Design review of a nanobody against Regulator of ribonuclease activity B

The target is Regulator of ribonuclease activity B, or possibly one domain of it: MKDQILLAQQDTQTIIEELLDDGSDPHALYLIEHHISSENFDNLEKVAVEAYKLGYEATDPDEDVDDAGNVVIGFDIVSEVPLDAELINAQIAQIITLTEQFGVNYDGWGTYYEDGSDELYDENQETETIH

The starting nanobody, numbered sequentially along its chain like the target, is: QVQLVESGGGLVQAGGSLRLSCAASGLTFRYRAVGWFRQAPGKEREFVAAITSDGTTNYADSVKGRFTISRDNSKNTQYLQMNSLKPEDTAVYYCAADPRVYRSSFFRLDYWGQGTQVTVSS

Modelled complex:
Amino acid sequence: MKDQILLAQQDTQTIIEELLDDGSDPHALYLIEHHISSENFDNLEKVAVEAYKLGYEATDPDEDVDDAGNVVIGFDIVSEVPLDAELINAQIAQIITLTEQFGVNYDGWGTYYEDGSDELYDENQETETIH
Amino acid sequence: QVQLVESGGGLVQAGGSLRLSCAASGLTFRYRAVGWFRQAPGKEREFVAAITSDGTTNYADSVKGRFTISRDNSKNTQYLQMNSLKPEDTAVYYCAADPRVYRSSFFRLDYWGQGTQVTVSS
């Protein structure tokens, strides 16, 4: 668990630097999404309940099948926060601790580029062409 | 604006090999999941391969052992090496990427290129 936390935290500053190098706004709020997954939905719900008490929200669950043929359910534990490595790393430690408590997978975290452009916020309904 | 541009498609004999490339602009592949889908005429689009930001690879059963996904972050490019090609591999191949910047084994490949045709003749 503590080695998992340190590994998950090691790239946060580099990711922030890449966002800023790509022109992302250093003063915006960022939707930080921590993805969790399990074959056991009840355990995922327990994590979501505890995360809610800590000020997070959860996205709708999605179902998939992994390479071994197991049904895997997952969703994101989310918050909107400043682009701050110490804050994001604190969230990583907090969410990993919850996932270990309830025996679910922590799959990592992600966020979106924020440059003041609105073209990407509804990506599936814009000028997309599907074959 | 994001663009994903596939190249390397073409006509190849069964048993042959082909390497697809995808270059991105407006989006950096580093710290993102990238991958490939394909669609044959009259069939649903199907997943082929992905590589996540932490380097984990995933393959459809139909291509395991024959196809290899890789990337070169210094060139902002991903590759699909396709060996032992079969006529069933004939399709338009689409480069795809996750719009998020992240460190995760989970991915959503929501950005797509225009596709490149691969035709495998007997």

All structures and binding outcomes here are computational predictions, and none has been measured.

The first variant is R100S, in the binder's CDR3. The arginine forms a salt bridge with the target's E33 and rests against its T111 and Y112. Computed binding goes down, and the variant has no reliable placement on the target. Serine is short and neutral, so it probably replaces neither the charge pairing nor the packing. The starting design remains the parent.

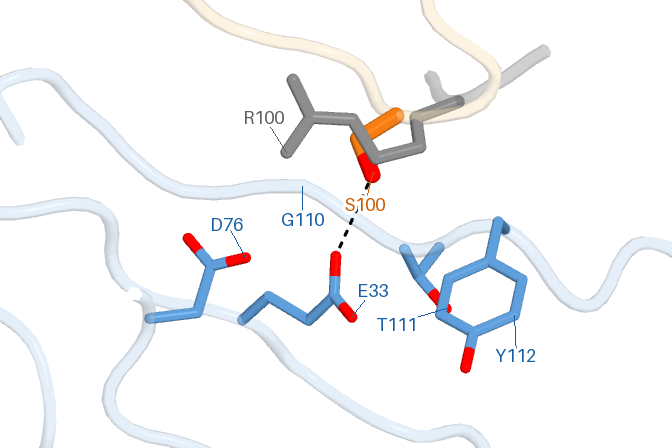
R100S near the target's E33, T111 and Y112, with the old side chain gray, the new one orange and target residues blue. Only one of the repeated predictions is pictured each time, with dashes for its possible hydrogen bonds; the text goes by what most predictions agree on, which may be fewer bonds.

Y111L replaces a CDR3 tyrosine that lies against the target's L120. Computed binding is about the same, and the mutation is not kept. The leucine finds no lasting contact, the pose moves, and the binder's Y31 loses touch with the target's D11 and I15. The tyrosine's packing therefore seems dispensable.

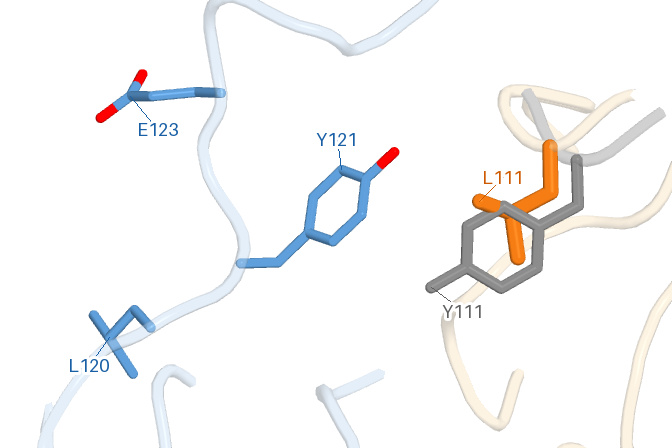
Y111L beside the target's L120, Y121 and E123.

T28Y/P99A/Y102F spans CDR1 and CDR3. In the parent, T28 hydrogen-bonds to the target's D22, P99 grazes its Y112, and Y102 sits on its G110. The predicted effect is negative, and the parent stands. With no dependable pose to inspect, a lost hydrogen bond, a looser loop without proline and the missing tyrosine hydroxyl are all possible causes.

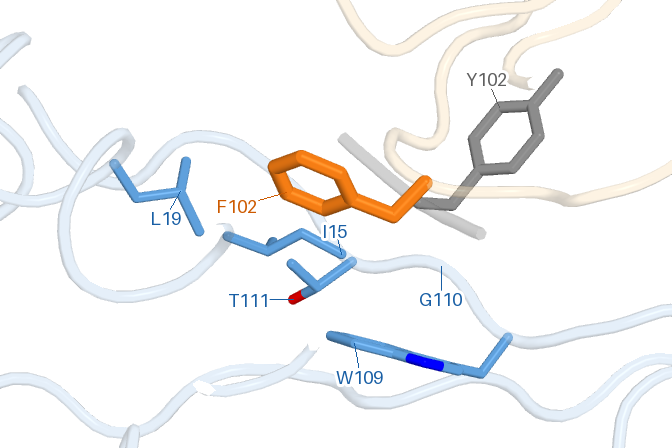
Y102F with the target's I15, L19, W109, G110 and T111.

N58E puts an acid in CDR2, where the asparagine only brushes the target's D67. The modelled interface is essentially unchanged, so the mutation is left behind. The glutamate sits near the like charge of D67, the pose shifts, and the binder's Y31 comes away from the target's D11. Any repulsion appears cheap, perhaps because this position is peripheral.

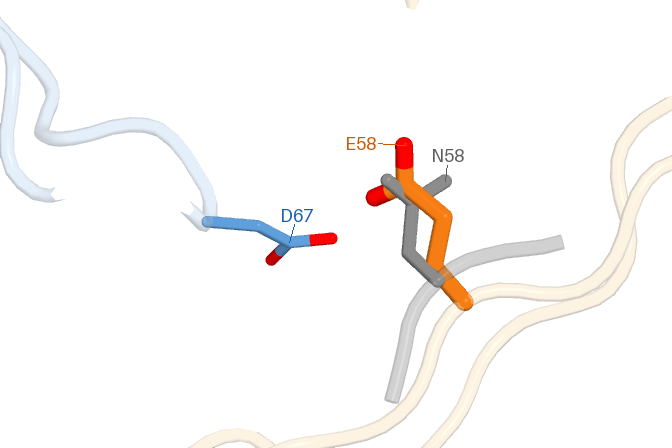
N58E next to the target's D67.

V101D/F106T/D110R changes CDR3. The binder's V101 packs against the target's helix residues I15 and L19 and makes a backbone hydrogen bond with its T111. F106 leans on the target's H35, while D110 has no persistent partner. This variant is predicted to bind worse and is dropped. Its position on the target is uncertain. A charge against I15 and L19 would plausibly be costly, as would losing the ring at 106, but the effects cannot be separated.

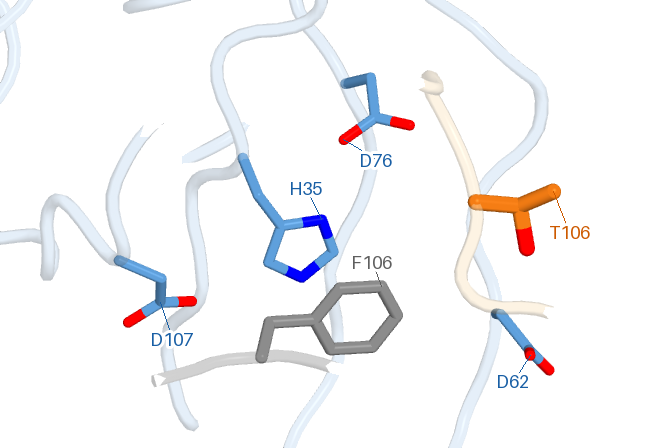
F106T, laid onto the parent's pose, with the target's H35, D62, D76 and D107.

Y102Q/S105G/D110N also lies within CDR3. Y102 covers the target's G110, S105 pairs backbone to backbone with the target's D107, and D110 is unpartnered. Computed binding goes up, and this variant becomes the parent. The new contacts are all faint: Q102 with the target's I15, W109 and G110, G105 with its D107, and N110 with its T127. They hardly explain the gain, though relieving bulk at 102 or removing a negative charge near an acidic target could contribute.

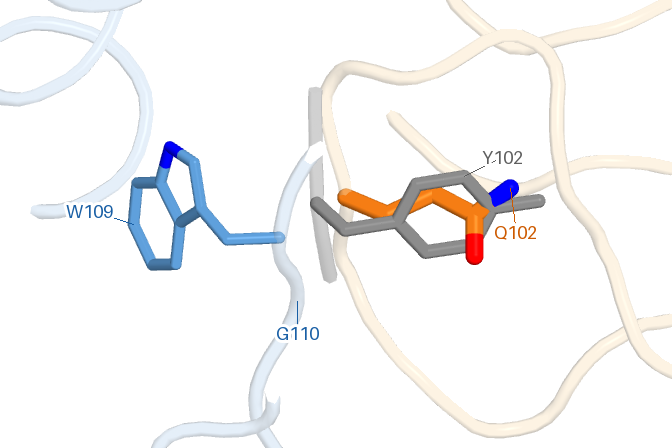
Y102Q beside the target's W109 and G110.

F106N replaces the binder's phenylalanine, now resting on the target's H35 and D64, with a small polar residue. The modelled interface deteriorates, and the parent is retained. The asparagine settles against the target's D66 and D107 in a shifted pose. The binder's R108 gains a salt bridge with D64, but its R100 leaves the target's T111, its S104 leaves G108, and its R103 loses the backbone bond to W109. The ring may help hold CDR3 in register along the target's strand.

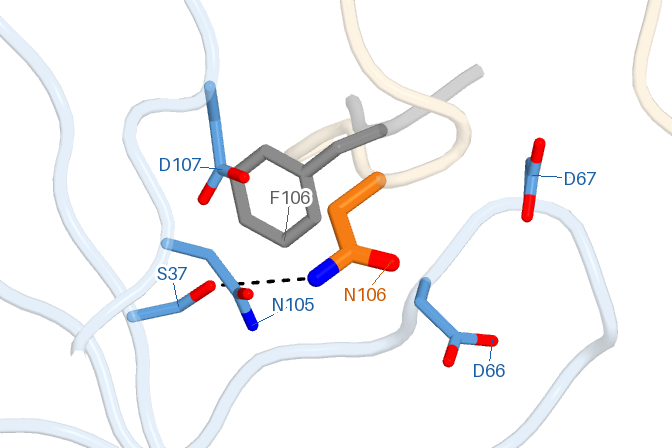
F106N, with the old binder laid onto the new pose, near the target's S37, D66, D67 and D107.

G105S returns serine to a CDR3 position where glycine only skims the target's D107. The result is a large predicted gain, and the variant is the new parent. Serine restores the backbone pairing with D107 and adds a hydrogen bond to that residue's backbone. It probably also steadies the loop, being less flexible than glycine. This suggests that the earlier triple mutation gained in spite of S105G.

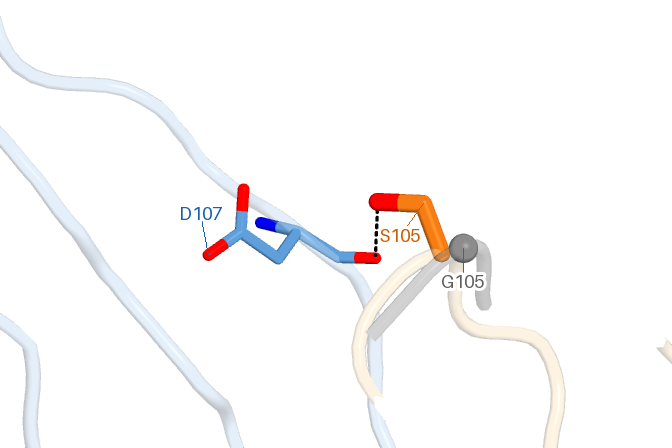
G105S at the target's D107.

R103A truncates a well-connected CDR3 arginine. It forms a salt bridge with the target's D11, packs against D11 and W109, hydrogen-bonds to the backbone of L7, and pairs its own backbone with that of W109. Computed binding holds level, and the parent keeps its arginine. Alanine retains only the backbone bond to W109. The main chain seems to matter more here, perhaps because the side chain's polar contacts barely repay the cost of ordering it and stripping its water.

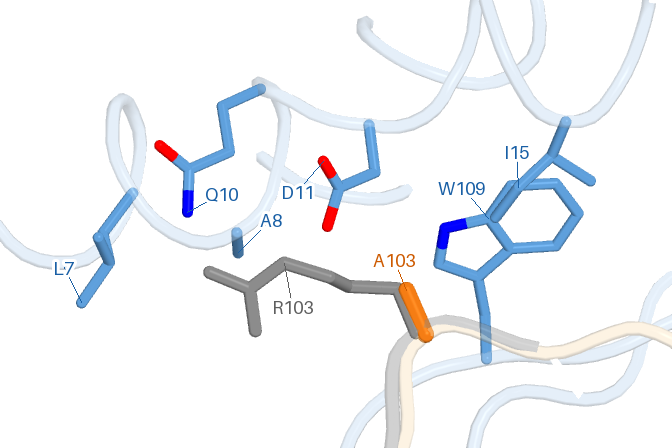
R103A with the target's L7, D11, I15 and W109.

R32K/N58Y/A96W alters each CDR. R32 lightly touches the target's D22, N58 lightly touches its D67, and A96 makes no consistent target contact. A large predicted loss follows, and the variant is discarded. No trustworthy pose emerges, and the sparse original contacts do not explain why. Tryptophan at the base of CDR3 might disturb the nanobody's own packing, but that mutation is not tested alone.

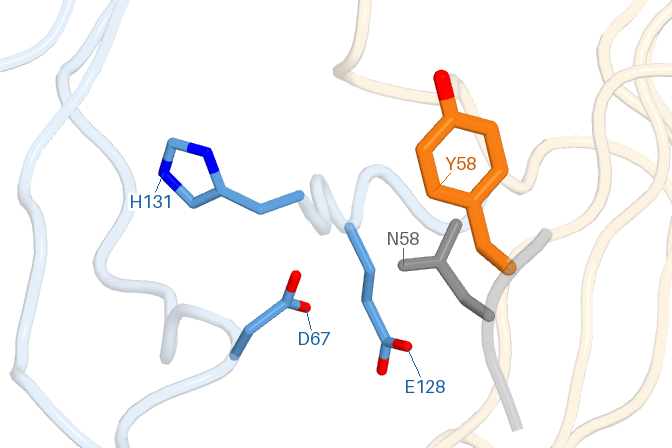
N58Y near the target's D67, E128 and H131.

R32W/Q102Y/R103Y introduces aromatic residues into CDR1 and CDR3. R32 is at the fringe of the target's D22, Q102 is close to its I15, W109 and G110, and R103 engages its L7, D11 and W109. The variant is predicted to bind far worse, so the parent stays. The complex cannot be modelled with confidence. Since alanine is tolerated at 103, losing that arginine is an unlikely sole cause, and crowding by the new rings is more plausible.

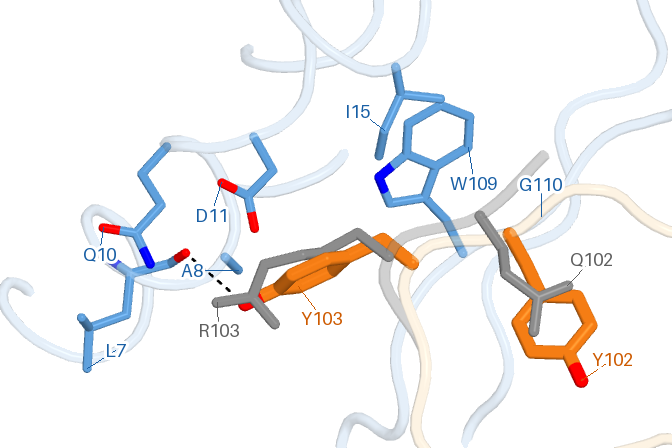
R103Y and Q102Y among the target's L7, D11, I15, W109 and G110.

Q102G removes a CDR3 side chain that makes only glancing contact with the target's I15, W109 and G110. The modelled interface improves, and the mutation is carried forward. Glycine keeps the same faint contacts, while the binder's R103 picks up the target's Q10 and its V101 lets go of I15. A likely reading is that glycine's small size or backbone freedom lets the loop settle between the target's helix and strand.

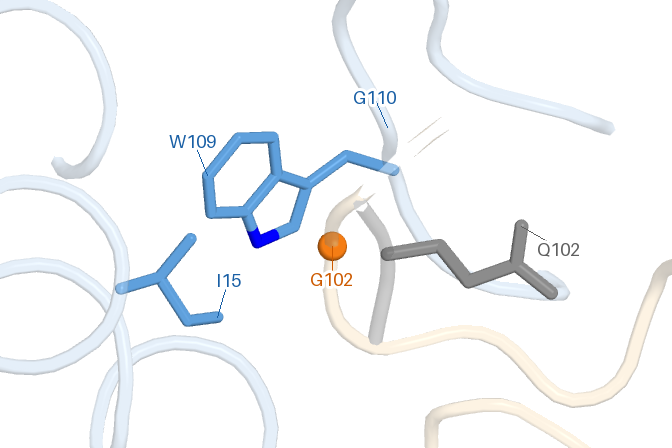
Q102G with the target's I15, W109 and G110.

G102Y/S105M/F106R changes the middle of CDR3. G102 lies near the target's I15, W109 and G110, S105 hydrogen-bonds to the backbone of its D107, and F106 now packs against its H35, T129 and H131. Computed binding goes down sharply, and the variant is set aside. It has no credible docked arrangement. Each mutation removes a residue that a single-site comparison favors, so all could share the blame.

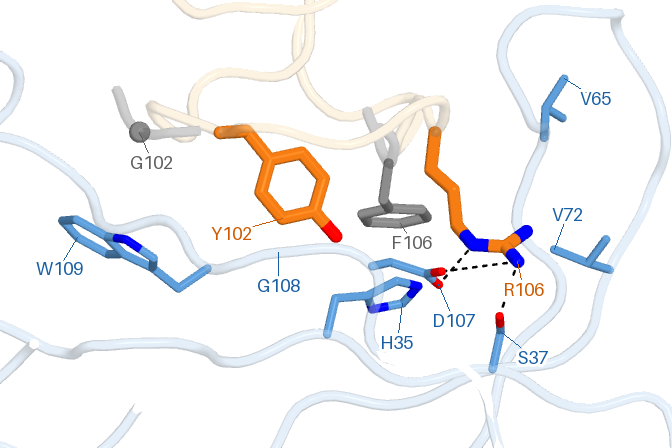
F106R and G102Y with the target's H35, D107, G108 and W109.

L109R adds a positive charge in CDR3, where leucine brushes the target's T127 and E128. The predicted effect is negative, and the parent is unchanged. The arginine lies against the target's I130 and forms no salt bridge with E128. An unpaired charge beside a hydrophobic residue may be the cost, even on a target this acidic.

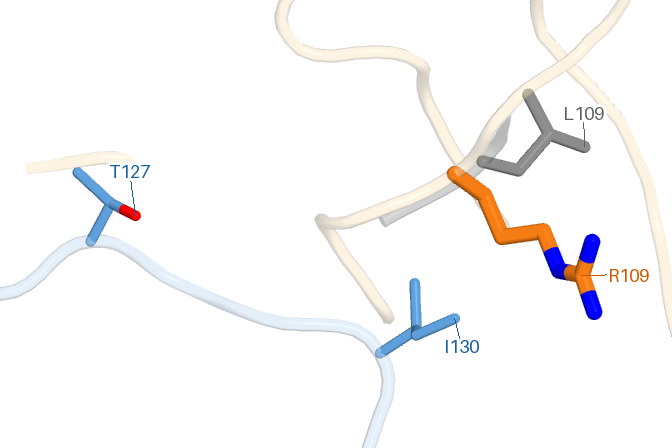
L109R beside the target's T127 and I130.

Y31R/N58Q/L109F involves each CDR. Y31 rests on the target's helix at T14, I15 and E18, N58 now has no regular contact, and L109 is loosely against the target's T127 and E128. The variant is predicted to bind better and takes over as parent. R31 forms salt bridges with the target's D11 and E18 while still packing against I15 and E18. Q58 grazes the target's I130 and H131, and F109 makes a backbone hydrogen bond with its E128. The binder's R108 also gains packing on the target's T129, and its N110 on Y121. Charge matching on the helix and a closer hold on the target's C-terminal segment may both help, but no mutation can be credited alone.

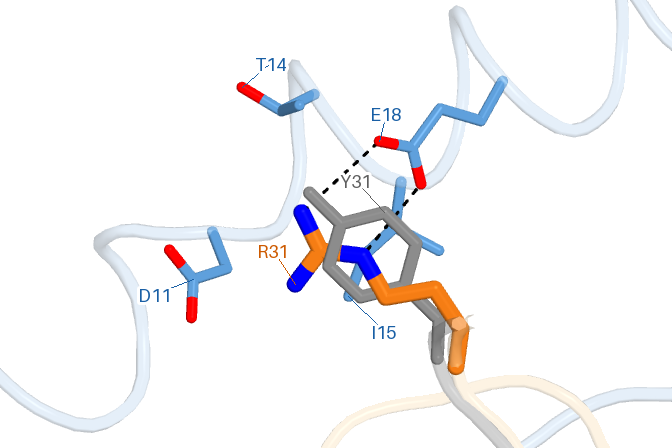
Y31R against the target's D11, T14, I15 and E18.

R30D/F106H/N110F reverses a CDR1 charge and changes CDR3. R30 forms salt bridges with the target's E18 and D22, F106 contacts its H35, T129 and H131, and N110 contacts its Y121 and T127. There is no clear predicted gain or loss, and the mutations are not adopted. D30 sits near the like charge of E18, H106 keeps only H35, and F110 just reaches T127. The binder's F107 also loses its backbone bond to the target's I130, and its R108 loses packing on T129. The contacts do not explain why so much loss is tolerated.

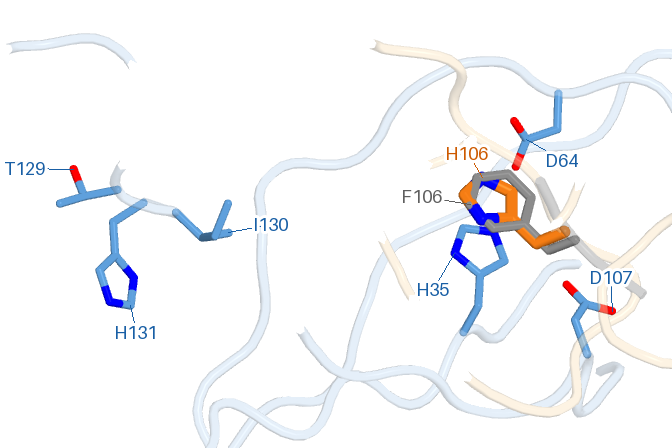
F106H with the target's H35, T129, I130 and H131.

F106L exchanges the binder's ring for a branched hydrophobic side chain at the target's H35, T129 and H131. Computed binding goes down, and phenylalanine stays. Leucine touches the same residues. The binder's R108 gains a hydrogen bond to H35, while its N110 loses contact with the target's Y121. Hydrophobicity alone seems insufficient, and a flat ring may fit better against the histidines. That would agree with the loss for asparagine and with histidine's presence in a neutral variant.

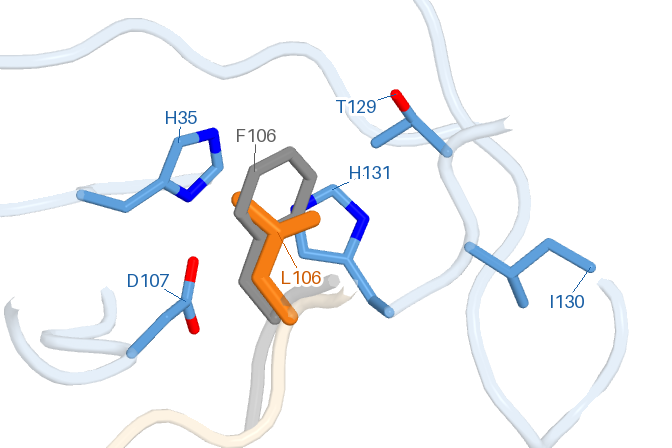
F106L with the target's H35, T129, I130 and H131.

Y59P changes a CDR2 tyrosine that has no stable contact with the target. The predicted effect is neutral, and the mutation is not taken up. Proline makes no contact either, as expected for a position outside the interface.

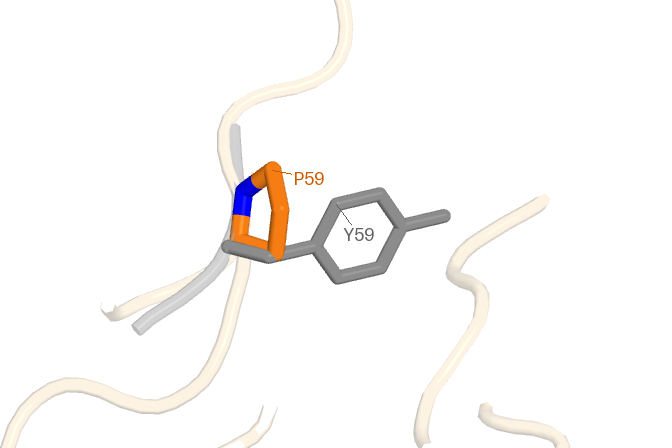
Y59P, with no target residue close enough to be drawn.

The best design is the parent carrying Y31R/N58Q/Y102G/L109F/D110N, which has a confidently modelled interface and is predicted to bind far better than the start: QVQLVESGGGLVQAGGSLRLSCAASGLTFRRRAVGWFRQAPGKEREFVAAITSDGTTQYADSVKGRFTISRDNSKNTQYLQMNSLKPEDTAVYYCAADPRVGRSSFFRFNYWGQGTQVTVSS

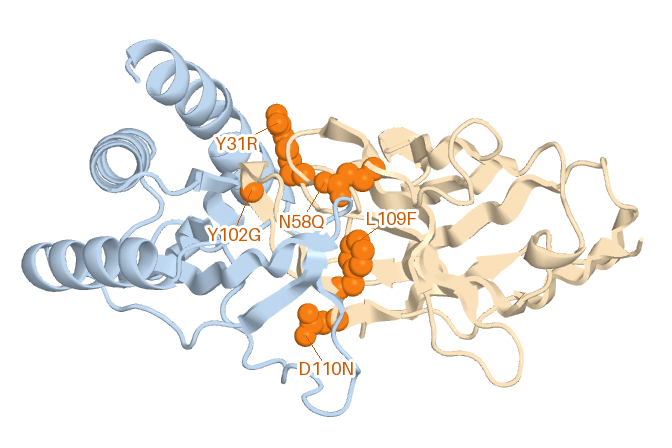
The whole final complex, with the target pale blue, the binder pale orange and the side chains that differ from the start as orange spheres.

On this target, the predictions favor a CDR3 that pairs through its backbone with the target's strands. Binder positions 101, 103 and 105 meet the target's T111, W109 and D107, while 107 and 109 meet its I130 and E128. The best-supported side chains in the binder are arginine at 100 for the target's E33, glycine at 102, serine at 105, and phenylalanine at 106 against the target's H35, T129 and H131. Hydrophobic V101 suits the target's L19, and the binder's R108 pairs with D76, though neither is varied alone. The binder's R31, F109 and N110 are favored only as parts of combinations.

The acidic helix at the target's D11, E18 and D22 accommodates the binder's arginines at 30, 31 and 103, although those at 30 and 103 appear replaceable. In the final model, the binder's framework also holds the target's C-terminal segment, with R45 pairing with E126 and E128, and F37, F47 and W112 supplying packing. The predictions argue against serine at binder position 100, larger residues at 102, glycine at 105, leucine or asparagine at 106, arginine at 109, and adding several bulky side chains at once. Positive charge appears most useful where it can actually reach an acidic partner.